The surface in question on PurS, a bacterial subunit of phosphoribosylformylglycinamidine synthase, is formed by a helix, a neighbouring strand and the loops around them. The binder that covers it is a nanobody, numbered sequentially along its chain rather than by an antibody scheme. All structures and binding effects here are computed, not measured.

Target: MARVVVDVMLKPEILDPQGQAVANALPRLGVSGVESVRIGKRIEIDFAGDADLDRAREIADKLLANPVIEDFTVRVSDGDA

Starting nanobody: QVQLVESGGGLVQAGGSLKVSCAASGRTIKYMALAWFRQAPGKEREFVSGILFGGFAEYADSVKGRFTISRDNTKNTVSLQMDSLKPEDTAVYYCAAAREYYKDMSPEENYDYWGQGTQVTVSS

The starting nanobody, which the model cannot place confidently on the target, is the first working design. Each trial alters the working design and is compared with it.

Trial 1 makes G54→I + Y102→I, in CDR2 and CDR3, and predicted affinity decreases. One substitution stiffens a flexible position and the other removes an aromatic ring, but with no reliable pose, contacts cannot explain the result.

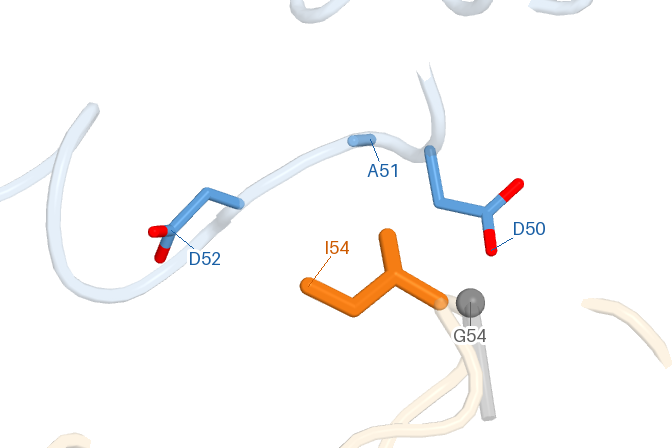
G54→I near target D50, A51 and D52, with the old binder laid onto the new pose; old side chains are gray, new ones orange and target residues blue. Only one of the repeated predictions is pictured each time, with dashes for its possible hydrogen bonds; the description keeps to bonds found in a majority of the models.

Per the model, trial 2, Y31→D + E100→Y, probably impairs recognition. An acid replaces a ring in CDR1 and the reverse happens in CDR3. The binding geometry stays uncertain.

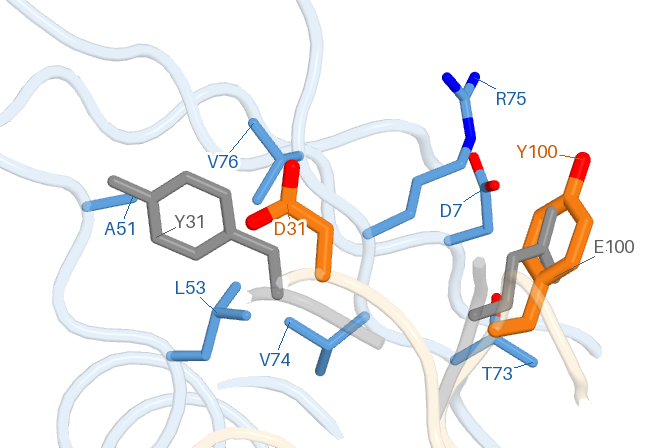
Y31→D + E100→Y with target D7, L53, T73 and R75.

In trial 3, predicted binding by the R27→L + Y31→E variant trails the working design. Both substitutions make CDR1 more negative, though no dependable pose links that charge to the loss.

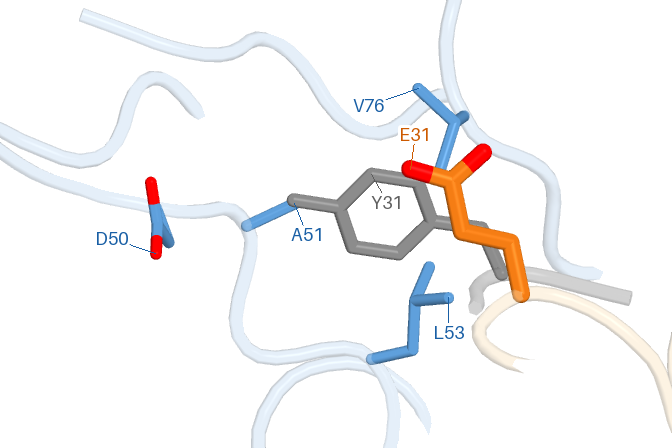
Y31→E with target D50, A51, L53 and V76.

Trial 4 tests R27→K + Y31→I, and the modelled hold is looser. Charge is preserved this time, and placement is still unresolved. Every pair replacing binder Y31 so far has lost ground, which hints at a role for the tyrosine without isolating it.

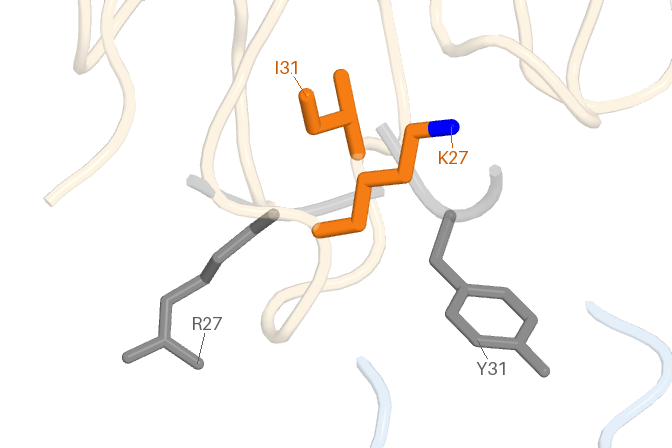
Y31→I + R27→K, the old binder laid onto the new pose, with no target residue near enough to draw.

Trial 5, Y101→V, is a probable wash in the model. Shrinking this CDR3 side chain produces no trustworthy pose, and the starting sequence remains the working design.

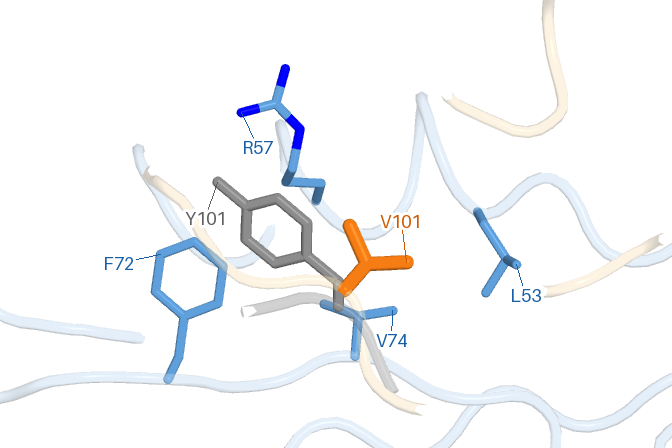
Y101→V with target L53, R57, F72 and V74.

With F53→K + K103→R in trial 6, predicted affinity increases greatly, and a confident pose appears. In CDR2, binder K53 forms a salt bridge with target D50. In CDR3, R103 bridges to target D61 and D71, hydrogen-bonds to the backbone of E70 and packs against D61, P67 and F72, while its own backbone bonds to target R57.

Arginine's broad guanidinium group can serve several acceptors at once, which plausibly offsets the like charge of target K11 nearby. The two substitutions share the credit, and both are carried forward.

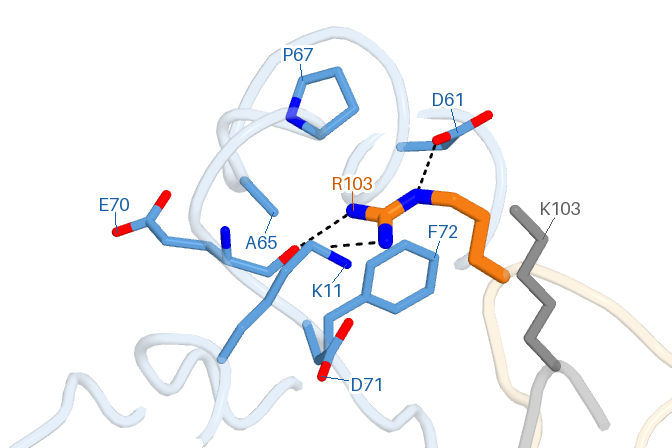
K103→R with target K11, D61, P67, E70, D71 and F72.

According to the model, trial 7, E100→L, probably enhances recognition. The binder's glutamate formed a salt bridge with target R75 but also lay close to the negative D7. Leucine gives up both interactions and still packs on target T73 and R75. An exposed salt bridge may be worth little when it brings repulsion with it. L100 joins the working design.

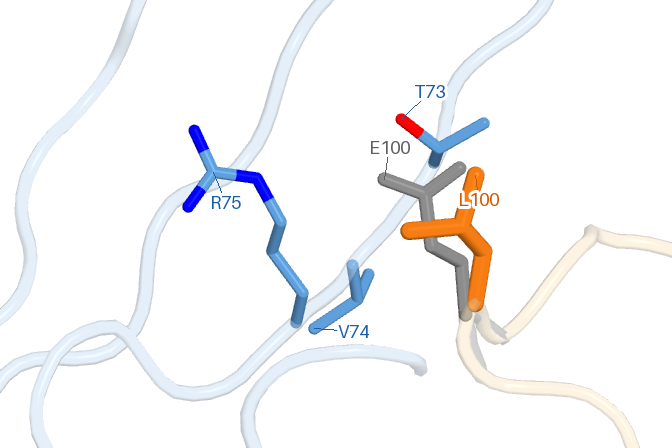
E100→L with target T73, V74 and R75.

In trial 8, computed binding by the K53→F + Y102→W variant falls far behind, and the pose becomes unreliable again. Binder K53 had paired with target D50, bonded to the A51 backbone and packed on L53, while binder Y102 had rested on target T73. Phenylalanine cannot make those polar side-chain contacts, and tryptophan may be too bulky; either could be responsible.

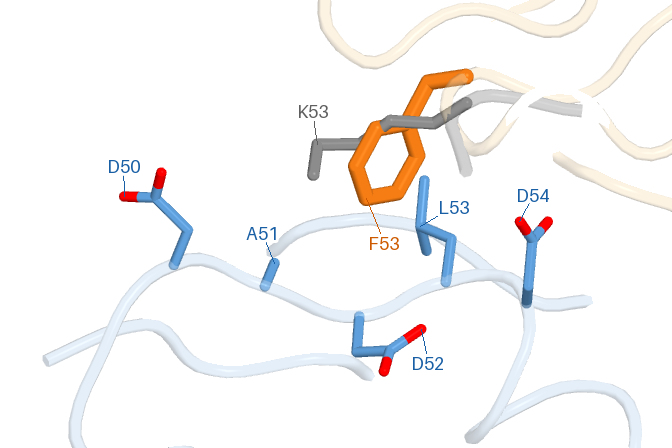
K53→F with target D50, A51, D52, L53 and D54.

Trial 9 makes K30→Q + L100→I, and the predicted hold is looser. Neutral glutamine loses the CDR1 salt bridge to target D50. Isoleucine, which branches nearer the backbone than leucine, keeps target T73 but misses R75. Binder K53 also loses contact with target A51 and L53, so the cost may be spread over all three loops.

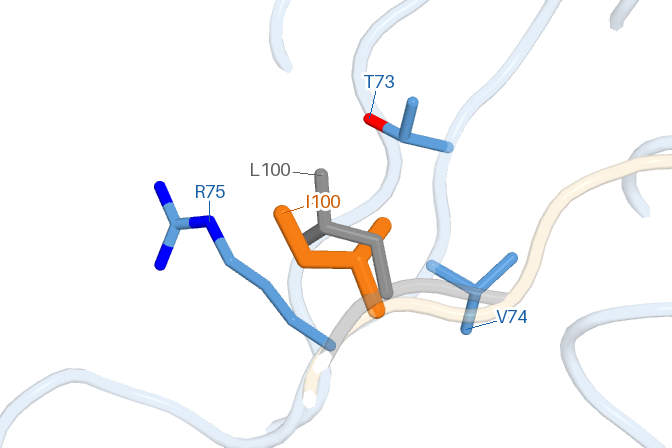
L100→I with target T73, V74 and R75.

Trial 10, K53→Q + Y101→V, is a probable improvement in the model. Binder Q53 gives up the salt bridge to target D50 but hydrogen-bonds to the backbones of both A51 and L53. Binder V101 no longer reaches target L53, yet retains the tyrosine's packing on R57 and V74 and its backbone pairing with V74, a role that suits strand-favoring valine.

Elsewhere, binder Y31 gains packing on target D50 and A51, and binder L52 on target R57, although binder E58 and Y102 lose polar contacts with R57. The interface seems to settle differently. Valine's earlier neutral result came without a reliable pose, so it cannot apportion the credit. Both substitutions are kept.

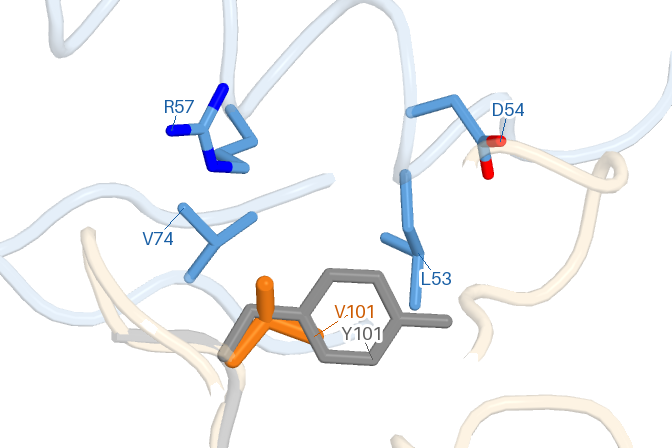
Y101→V with target L53, D54, R57 and V74.

When trial 11 restores the original residues with Q53→F + R103→K, predicted affinity drops steeply. Phenylalanine only grazes the target from D50 to D54, where glutamine made hydrogen bonds. Lysine keeps the salt bridge to target D61 but loses D71, E70 and P67, suggesting that positive charge alone cannot reproduce arginine's network.

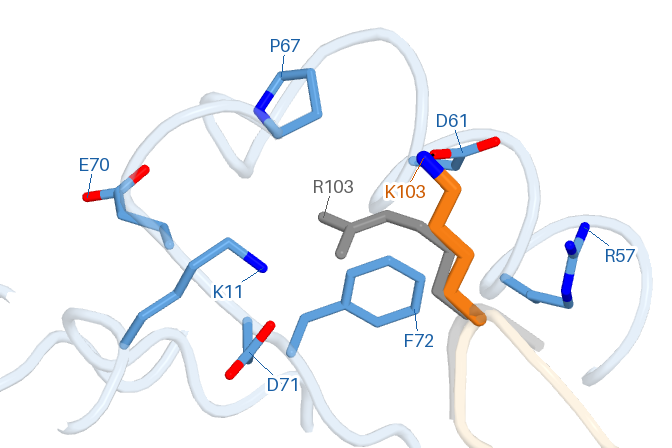
R103→K with target K11, D61, P67, E70, D71 and F72.

The model suggests that trial 12, Y31→F + F56→P, impairs recognition. Binder F31 still packs on target D50, A51, L53 and V76, but has no hydroxyl to bond with D50. Proline, lacking a backbone NH, loses F56's hydrogen bond to target D54 along with its packing there. Either missing donor could matter.

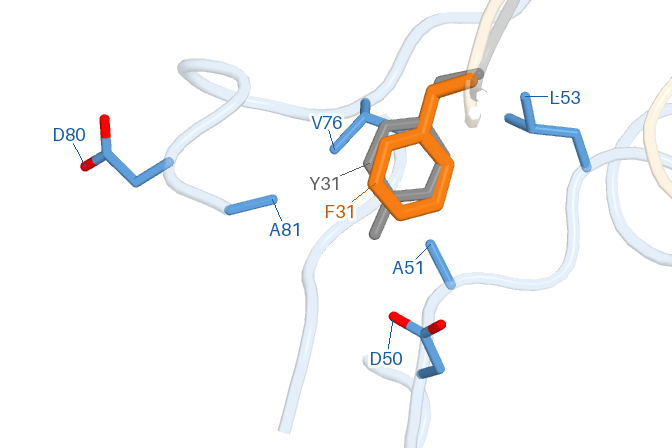
Y31→F with target D50, A51, L53 and V76.

In trial 13, predicted binding by the G55→R variant trails the working design. An arginine beside an aspartate looks attractive, yet it scarcely meets target D54. The backbone hydrogen bonds to that residue from binder positions 53 through 56 all disappear. Glycine probably permits a turn that a residue with a side chain distorts.

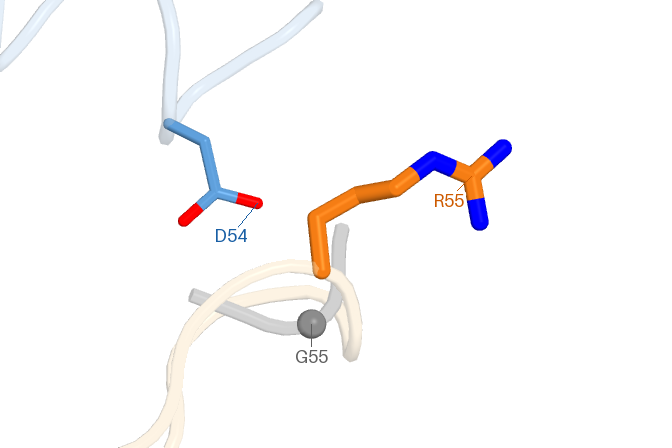
G55→R with target D54.

Trial 14 makes R103→N, and the modelled hold is far looser. Asparagine hydrogen-bonds to target R57 and D61 and still touches F72, but forms no salt bridges and does not reach P67, E70 or D71. This lone substitution isolates the arginine's value, which apparently outweighs any relief from the repulsion of target K11.

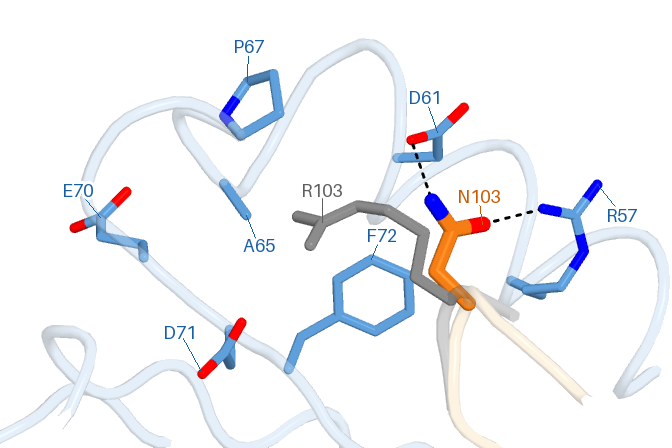
R103→N with target R57, D61, P67, E70, D71 and F72.

Trial 15, K30→R + R103→L, is a probable impairment in the model. Binder R30 preserves the salt bridge to target D50. Leucine packs on target D61 and F72 but forfeits arginine's salt bridges and its bond to E70, the likelier source of the loss. The contacts do not explain why the decline is milder than with asparagine.

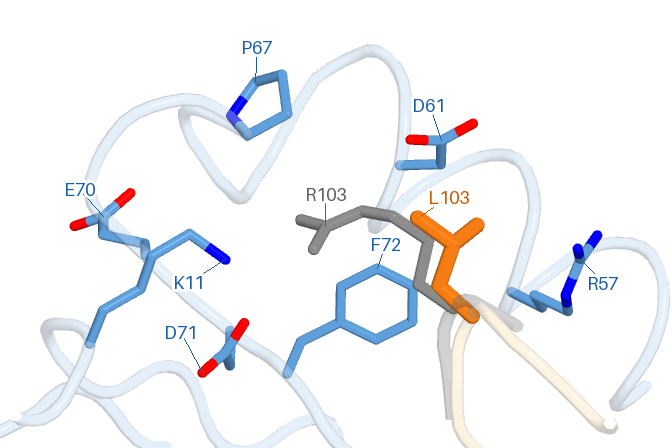
R103→L with target D61, P67, E70, D71 and F72.

With L52→S + L100→S in trial 16, predicted affinity decreases sharply. Binder S52 gains a hydrogen bond to target D54 but loses leucine's packing on D54 and R57, and binder positions 53, 55 and 56 lose their backbone bonds to D54. Binder S100 merely brushes the target strand. Serine appears too small to stand in for at least one of these leucines.

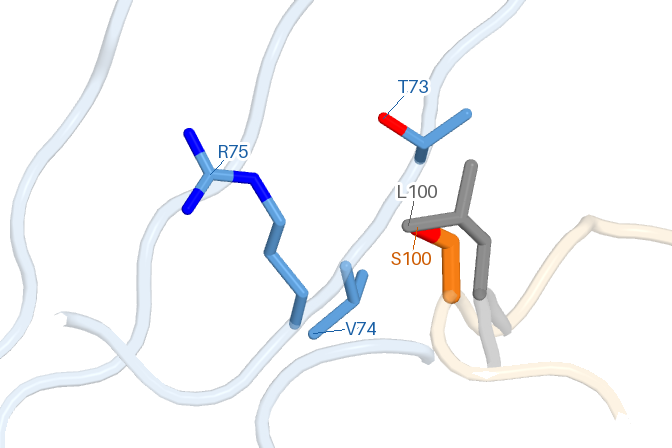
L100→S with target T73, V74 and R75.

The best design overall is that of trial 10. It carries F53→Q + E100→L + Y101→V + K103→R, has a confidently modelled interface and is predicted to bind far better than the start.

Final nanobody: QVQLVESGGGLVQAGGSLKVSCAASGRTIKYMALAWFRQAPGKEREFVSGILQGGFAEYADSVKGRFTISRDNTKNTVSLQMDSLKPEDTAVYYCAAARLVYRDMSPEENYDYWGQGTQVTVSS

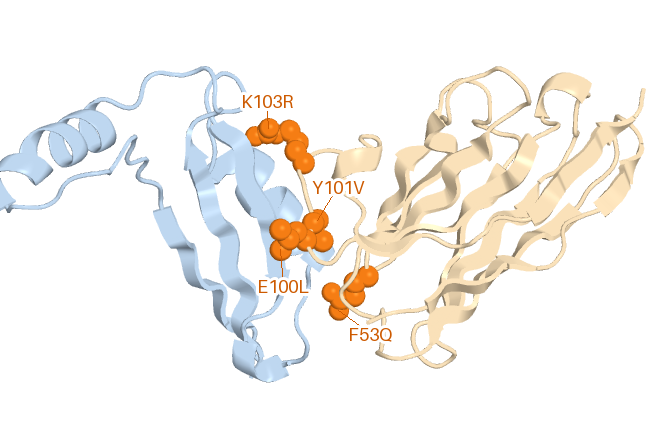
The final complex, with the target pale blue, the binder pale orange and side chains that differ from the start as orange spheres.

For this target, the predictions favor a CDR3 that lies along the strand and reaches the helix. Binder position 103 needs arginine, whose length and charge span target D61, E70 and D71. Position 100 prefers leucine to glutamate against target T73 and R75, while valine at 101 suffices for pairing with target V74.

In CDR2, the predictions favor a polar donor such as glutamine at 53, leucine at 52 and glycine at 55, in a turn whose backbone bonds to target D54. In CDR1, a positive residue at 30 and tyrosine at 31 engage target D50. Evidence from single substitutions supports the choices at 55, 100 and 103; the others rest largely on pairs.

The predictions argue against shortening or neutralizing the binder's R103, placing an acid near target D7, putting phenylalanine at binder position 53, shrinking the two leucines together, or disturbing the CDR2 backbone, even to add a complementary charge.